The target is an Smr domain-containing protein.

Target sequence: MAKLVLDLHDIYNKGGQIEAELHRVMNQAVEKKISPVEIIPGKGSGQLKKHVLRFLAQPDIKKLYHRLEKDDKNFGRVFVHFKF

Starting binder sequence: NNEEIKNFSALTIANFLSYIGGMPDSDKQKGKILANKDDERLKGLIEASKRLAKDEDERDTLEIFLEIFIKDKEASPNMKRLAKLLLKVVKEAQ

The predicted pose of the binder on its target:
């Protein structure tokens, strides 16, 4: 359990639920000092990926983590690295 | 060095701007980047932004971060100026 994975692939059309899941995984990572968190926004139109990126770019969220990293083969996956 | 910066992905640029924003004297470093059009780091960021503007996914990612950086009331003046410059480059290159 050295890493947290949030797979949003099957969560769609639920903006409030997506926001809640993103907050949950970030809070869990901070609370349990788990790094990295892998967020998988899924394949669709790219709208969920943009939602995730906008969330991570928010000032209050950006302060929680150290840096972001992409999947080597797929920009659809985002790794969030924390510094504890 | 600018050879590495010109190959940055959109997320790497976002990390770079955020990282510099967290360092002591970070606004002065951004000011130094902006003060000289021949600054190697500035040239690298512009070159990377032009390249990334041609890729829909990378362009969208970079624009999202730059737009939010510009609106961040806690961002330094030079952070906002650098983000505005790069956003203009991205918009003009696509």
């Amino acid at each position: 359990m050295a890493k947290l994975v949030l797979d949003l692939h099957d969560i769609y059309n639920k903006g409030g639920q997506i926001e809640a899941e993103l907050h949950r995984v970030m809070n869990q990572a901070v609370e349990k000092k788990i790094s990295p968190v892998e967020i998988i926004p899924g394949k669709g139109s790219g709208q969920l990926k943009k939602h995730v990126l906008r969330f991570l770019a928010q000032p209050d969220i950006k302060k929680l983590y150290h840096r972001l990293e992409k999947d080597d083969k797929n920009f659809g996956r985002v790794f969030v690295h924390f510094k504890f | 060095n600018n050879e590495e910066i010109k190959n940055f992905s959109a997320l790497t640029i976002a990390n770079f701007l955020s990282y510099i924003g967290g360092m002591p004297d970070s606004d002065k470093q951004k000011g130094k980047i902006l003060a000289n059009k021949d600054d190697e780091r500035l040239k690298g960021l512009i070159e990377a932004s032009k390249r990334l503007a041609k890729d829909e996914d990378e362009r969208d990612t970079l624009e999202i971060f730059l737009e939010i950086f510009i609106k961040d009331k806690e961002a330094s003046p030079n952070m906002k100026r650098l983000a505005k410059l790069l956003l203009k480059v991205v918009k003009e290159a696509q």

All structures, and the effect of every mutation, were inferred from computational predictions rather than measured.

## Trial 1: S18H

S18, on helix 2 of the binder, only grazed the target's K62. With histidine in its place, the variant underperformed the starting design in silico. H18 did pack against K62, so the contacts alone did not explain the setback. The starting design remained the current lead.

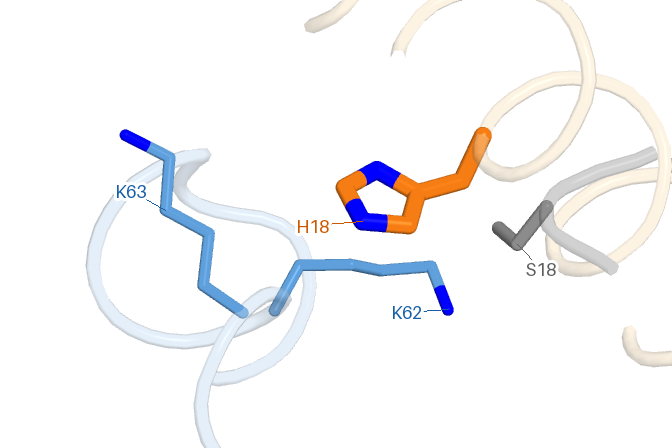
S18H beside target K62 and K63, with the old side chain in gray, the new one in orange and target residues in blue. These views use one predicted model apiece and draw its polar contacts as dashes; a bond that most other predictions lack is treated as absent in the text.

## Trial 2: E58L

E58L put leucine in place of a glutamate on binder helix 5 that had no consistent contact with the target. The predicted effect was strongly negative, and the mutation was dropped. The variant could not be placed reliably on the target. Losing the charge may have mattered, but the starting contacts offered no explanation.

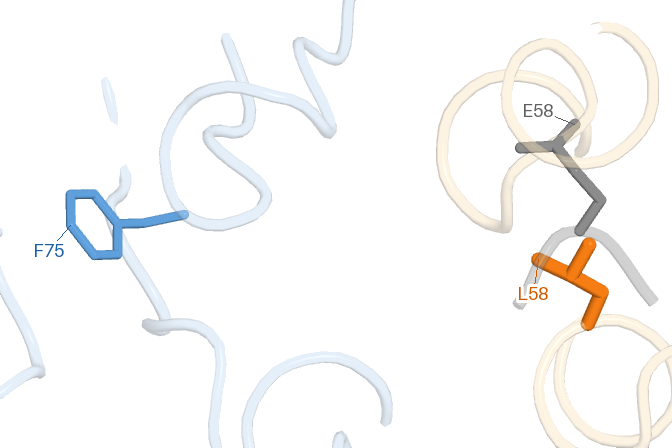
E58L, shown with target F75.

## Trial 3: E74K

E74, in a binder loop, formed a salt bridge with target K63, and E74K reversed its charge. Predicted binding was essentially unchanged, and the current lead kept its glutamate. K74 found no lasting partner on the target, which suggested that the bridge was worth little, as is common for ion pairs exposed to water.

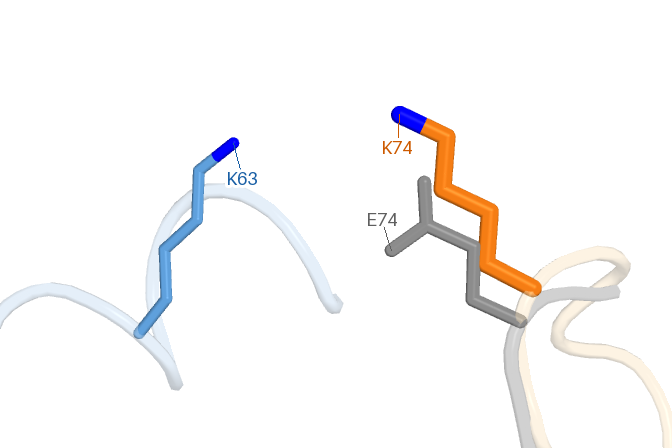
E74K, shown with target K63.

## Trial 4: E58D+F65I

Two side chains on binder helix 5 became smaller together. E58 had no regular partner, whereas F65 lay against target L53, A57 and L68. The double mutant was predicted to bind far more weakly and was set aside. No trustworthy pose emerged. Isoleucine may have covered that hydrophobic patch less well than the aromatic ring, but the cost could not be assigned to either mutation alone.

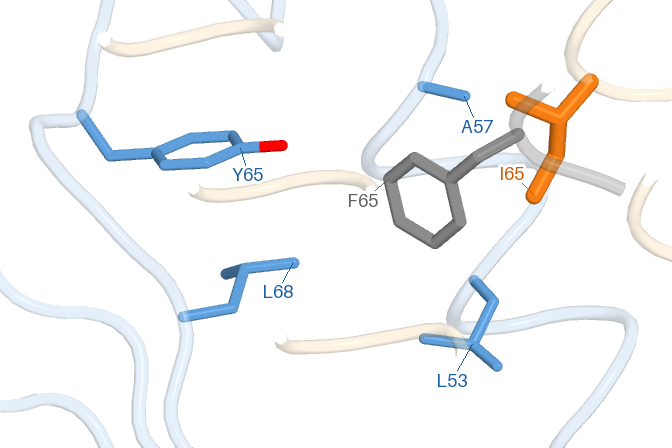
F65I, shown with target L53, A57, Y65 and L68.

## Trial 5: G22R

G22R placed a long, charged side chain on binder helix 2, where glycine had made no sustained contact with the target. This variant outperformed the starting design in silico and became the current lead. R22 hydrogen-bonded to the backbone of target K62, Y65 and H66. A guanidinium group can donate to several carbonyl oxygens at once, so the arginine probably added an anchor where the target chain passes from helix into strand.

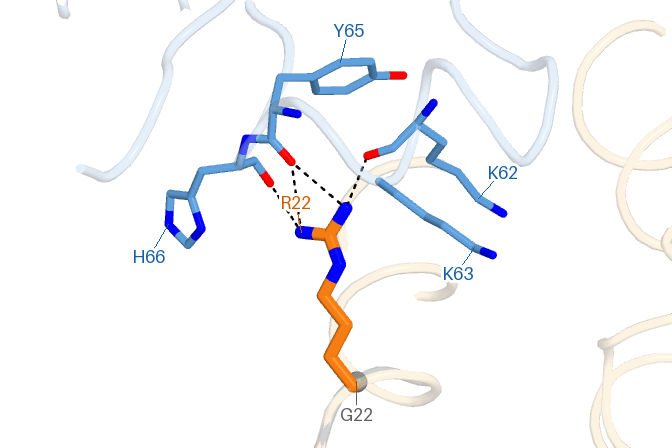
G22R, shown with target K62, K63, Y65 and H66.

## Trial 6: E58K

In the current lead, binder E58 now formed a salt bridge with target K70. Changing it to lysine was predicted to destabilize the complex severely, so E58 stayed. The variant had no dependable pose to inspect. Repulsion from K70 was plausible, but neutral leucine had also fared badly here, so the loss of the carboxylate near a basic surface was the likelier common cause.

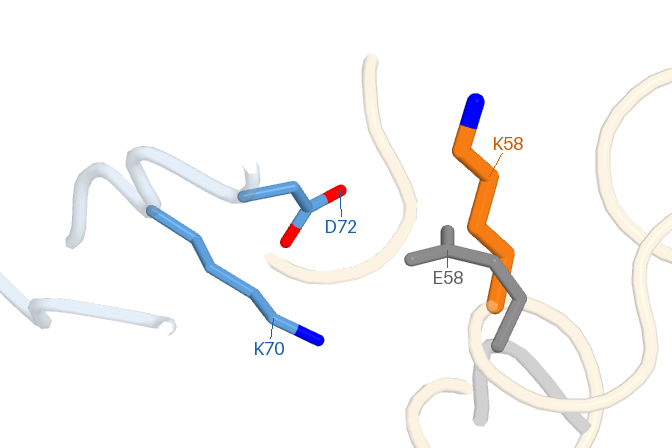
E58K, shown with target K70 and D72.

## Trial 7: I64V

I64, on binder helix 5, nestled among K50, L53 and R54 of a target helix. I64V shortened it by a single carbon. The variant underperformed the current lead by a wide margin in silico and was discarded. Its position on the target was uncertain, but so large a response to so small a change suggested that isoleucine fitted this site closely.

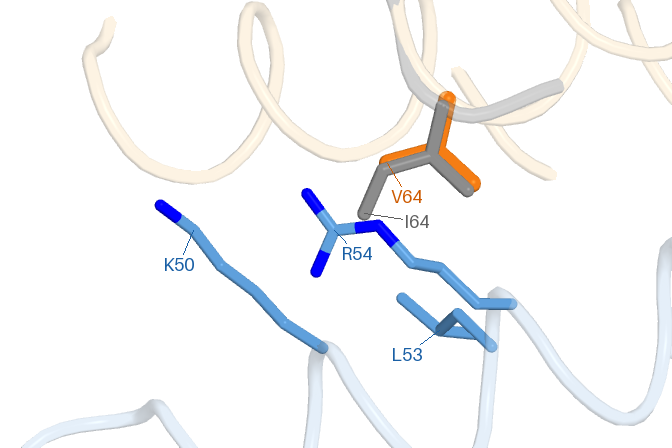
I64V, shown with target K50, L53 and R54.

## Trial 8: I64A

I64A reduced the same binder side chain, which rested on target K50, L53 and R54, to a methyl group. Binding was predicted to be much weaker, and the current lead stood. Again there was no credible arrangement of the two chains. Alanine suits a helix well, so lost packing was a more likely cause than a disrupted helix.

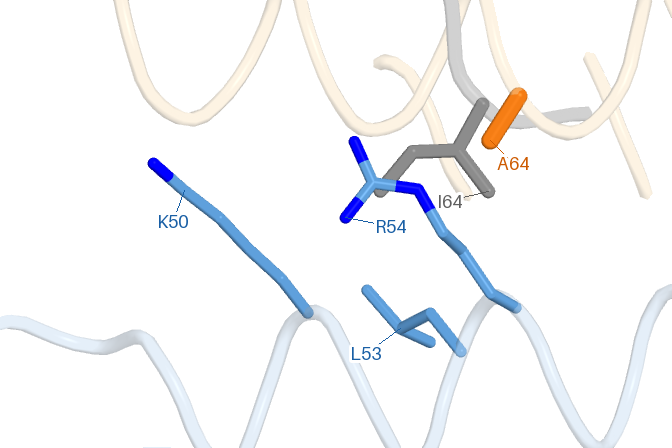
I64A, shown with target K50, L53 and R54.

## Trial 9: I64M

I64M offered target K50, L53 and R54 a longer, unbranched hydrophobic partner in place of the binder's isoleucine. The predicted effect was large and negative, and the mutation was not kept. M64 reached L53 and R54 but no longer K50. Binder T61 and F65 both lost contact with target L53, and binder D57 lost its salt bridge to target K49. The site apparently needed the shape of isoleucine, beyond its hydrophobicity, to seat the rest of helix 5.

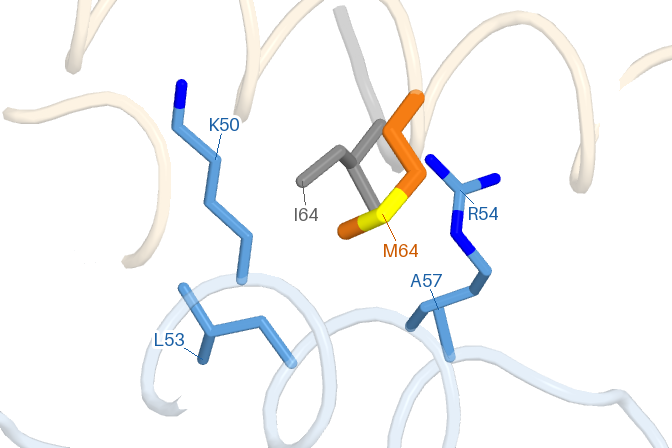
I64M, shown with target K50, L53, R54 and A57.

## Trial 10: T61S

T61, one turn from I64 on binder helix 5, leaned on target L53. T61S kept its hydroxyl and removed its methyl group. In silico, the variant greatly underperformed the current lead, which retained T61. S61 merely brushed target L53 and K70, and binder D57 came close to the like-charged target D72. The methyl group probably helped complete the hydrophobic packing around L53.

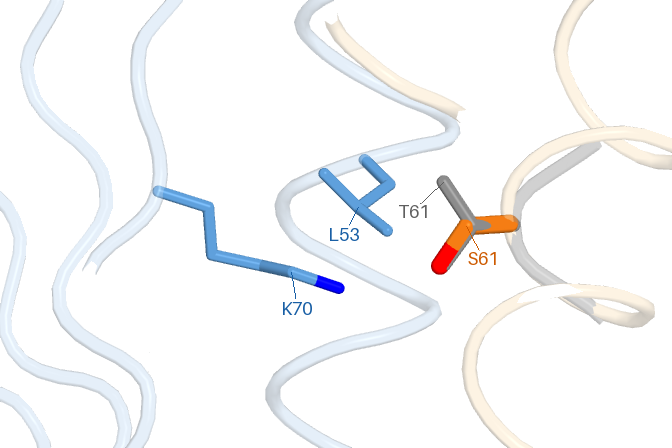
T61S, shown with target L53 and K70.

## Trial 11: I64R

I64R introduced arginine where the binder's isoleucine touched target K50, L53 and R54. It was predicted to destabilize the complex greatly and was rejected. No reliable binding mode was found. A positive charge between K50 and R54 would presumably be unwelcome, in addition to the poor fit that may explain all four replacements tried here.

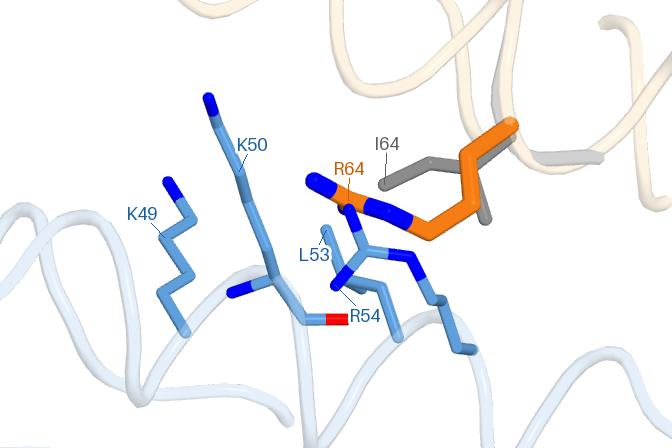
I64R, with the variant laid onto the earlier design's pose, beside target K49, K50, L53 and R54.

## Trial 12: I68L

Further along binder helix 5, I68 contacted target R54, A57 and Q58 in the current lead. Exchanging it for its isomer leucine had no appreciable predicted effect, and the mutation was not carried forward. L68 touched only A57. The contacts with R54 and Q58 therefore seemed dispensable, making this position less particular than position 64.

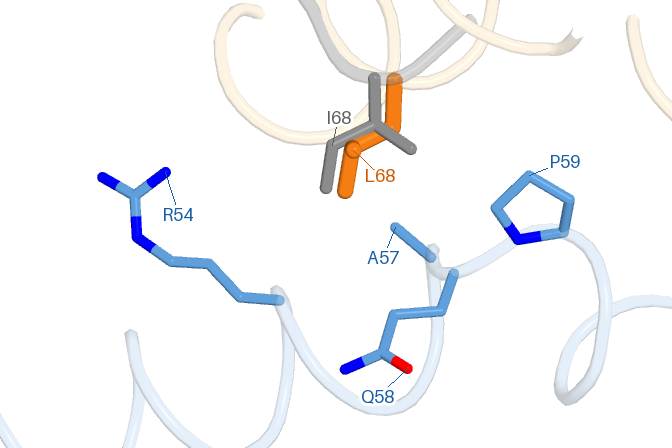
I68L, shown with target R54, A57, Q58 and P59.

## Trial 13: R22W

R22W substituted a bulky aromatic ring for the binder arginine that hydrogen-bonded to the backbone of target K62, Y65 and H66. The variant was predicted to bind more weakly, so R22 was retained. W22 lay against target K83 instead, and binder D57 approached the negative charge of target D72. An indole cannot match the multiple donors of arginine, which suggested that hydrogen bonding, more than bulk, was what this position contributed.

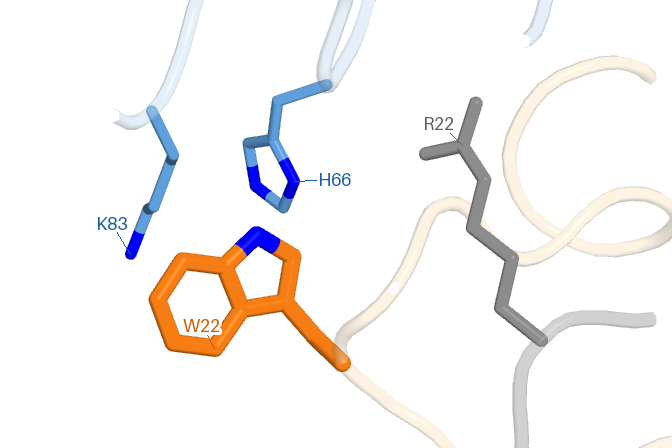
R22W, with the old binder laid onto the new pose, beside target H66 and K83.

## Trial 14: L11Y

L11, on binder helix 2, sat against L68, E69 and K70 of a target strand. With tyrosine there, the design underperformed in silico and the current lead was unchanged. Y11 contacted target L53, L68 and K70. Meanwhile binder N15 lost its packing against target L68, and binder R22 lost its hydrogen bond to target H66. The larger ring may have nudged helix 2 out of its preferred fit along the strand.

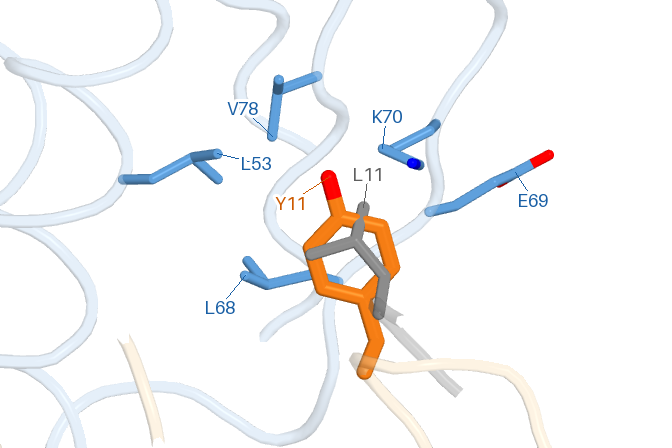
L11Y, shown with target L53, L68, E69, K70 and V78.

## Trial 15: F69Y

F69Y added a hydroxyl to a ring on binder helix 5 that packed against target K62. The mutation was predicted to stabilize the complex, and it joined G22R in the current lead. Y69 only skimmed K62, and binder R22 gave up its hydrogen bond to the backbone of target H66. The contacts did not account for the gain, though they implied that neither weakened interaction was essential.

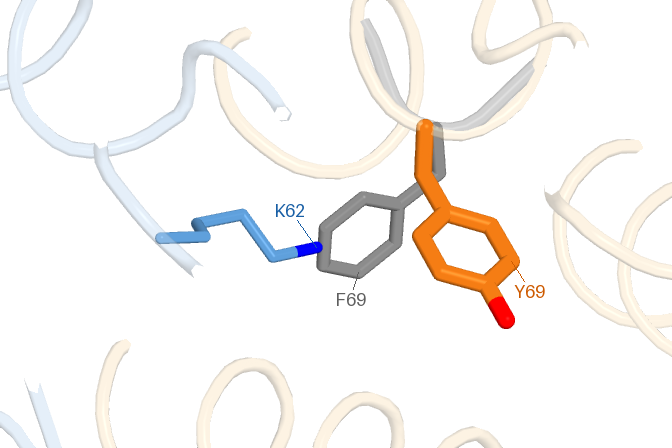
F69Y, shown with target K62.

## Trial 16: I68A+Y69I

Two neighbors on binder helix 5 changed together. I68 at this point touched target R54 and A57, while Y69 made glancing contact with target K62. The double mutant was predicted to bind more tightly and took over as the current lead. A68 kept the contact with A57, and I69 still hardly met K62. Smaller side chains may have let this end of the helix settle more comfortably, but no new contact supported that idea, and neither mutation could be credited separately.

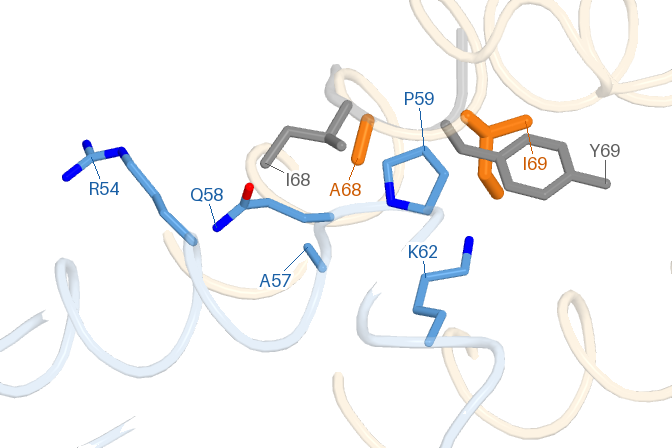
I68A+Y69I, shown with target R54, A57, Q58, P59 and K62.

## Trial 17: L11G

L11G removed the binder side chain that covered target L68, E69 and K70. The predicted effect was negative, and leucine stayed. G11 had no persistent contact, and binder F65 came away from target L53. Binder D57 and T61 gained a salt bridge and a hydrogen bond, respectively, to target K70, although D57 also drew near the like-charged target D72. These polar contacts apparently could not make up for the lost packing. Taken with L11Y, the result pointed to a medium-sized hydrophobic side chain here.

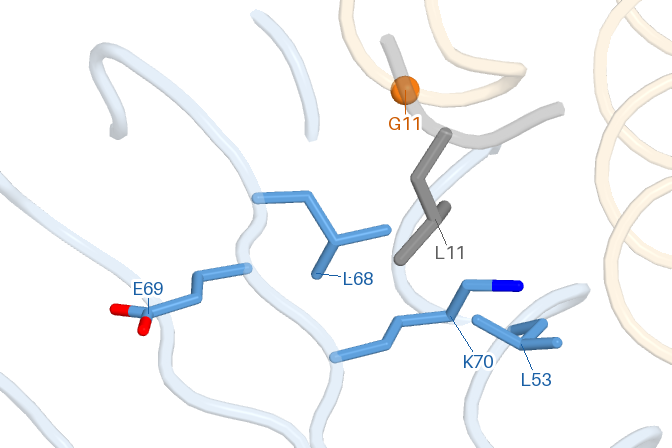
L11G, shown with target L53, L68, E69 and K70.

## The final design and what the target favors

The best design overall came from trial 16. It differed from the start by G22R+I68A+F69I and far outperformed it in silico, with a confidently predicted interface.

Final binder sequence: NNEEIKNFSALTIANFLSYIGRMPDSDKQKGKILANKDDERLKGLIEASKRLAKDEDERDTLEIFLEAIIKDKEASPNMKRLAKLLLKVVKEAQ

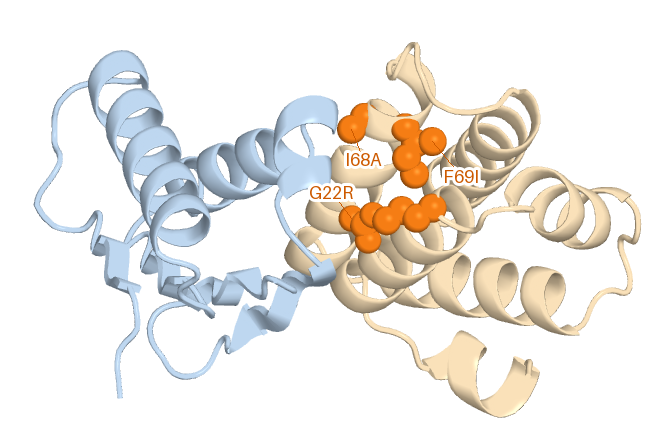
The whole final complex, with the target in pale blue, the binder in pale orange and the side chains that differ from the start as orange spheres.

The predictions favored a closely fitted hydrophobic core around target L53, supplied by T61, I64 and F65 of binder helix 5. Position 64 needed isoleucine among the residues tried, since shorter, longer and charged replacements all carried large predicted penalties. Position 61 appeared to need the methyl group of threonine. F65 spanned target L53, A57 and L68 and looked worth keeping, although it was never changed alone.

On binder helix 2, the predictions favored leucine at position 11 over tyrosine or glycine, and arginine at position 22, where it hydrogen-bonded to the backbone of target K62 and Y65. Binder N15 added a hydrogen bond to the backbone of target L68 but was not itself tested.

Acidic binder residues faced the target's lysines, with unequal predicted value. Glutamate at position 58, paired with target K70, was strongly preferred to leucine or lysine despite the nearby target D72. The bridge from binder E74 to target K63 was expendable, and that from binder D60 to target K50 went untested. Binder positions 68 and 69 were more forgiving, with alanine and isoleucine the best pair tried. The changes to avoid, by these predictions, were reshaping the core around target L53, removing the acid at binder position 58, and giving up the leucine packing or arginine hydrogen bonds that helix 2 provided.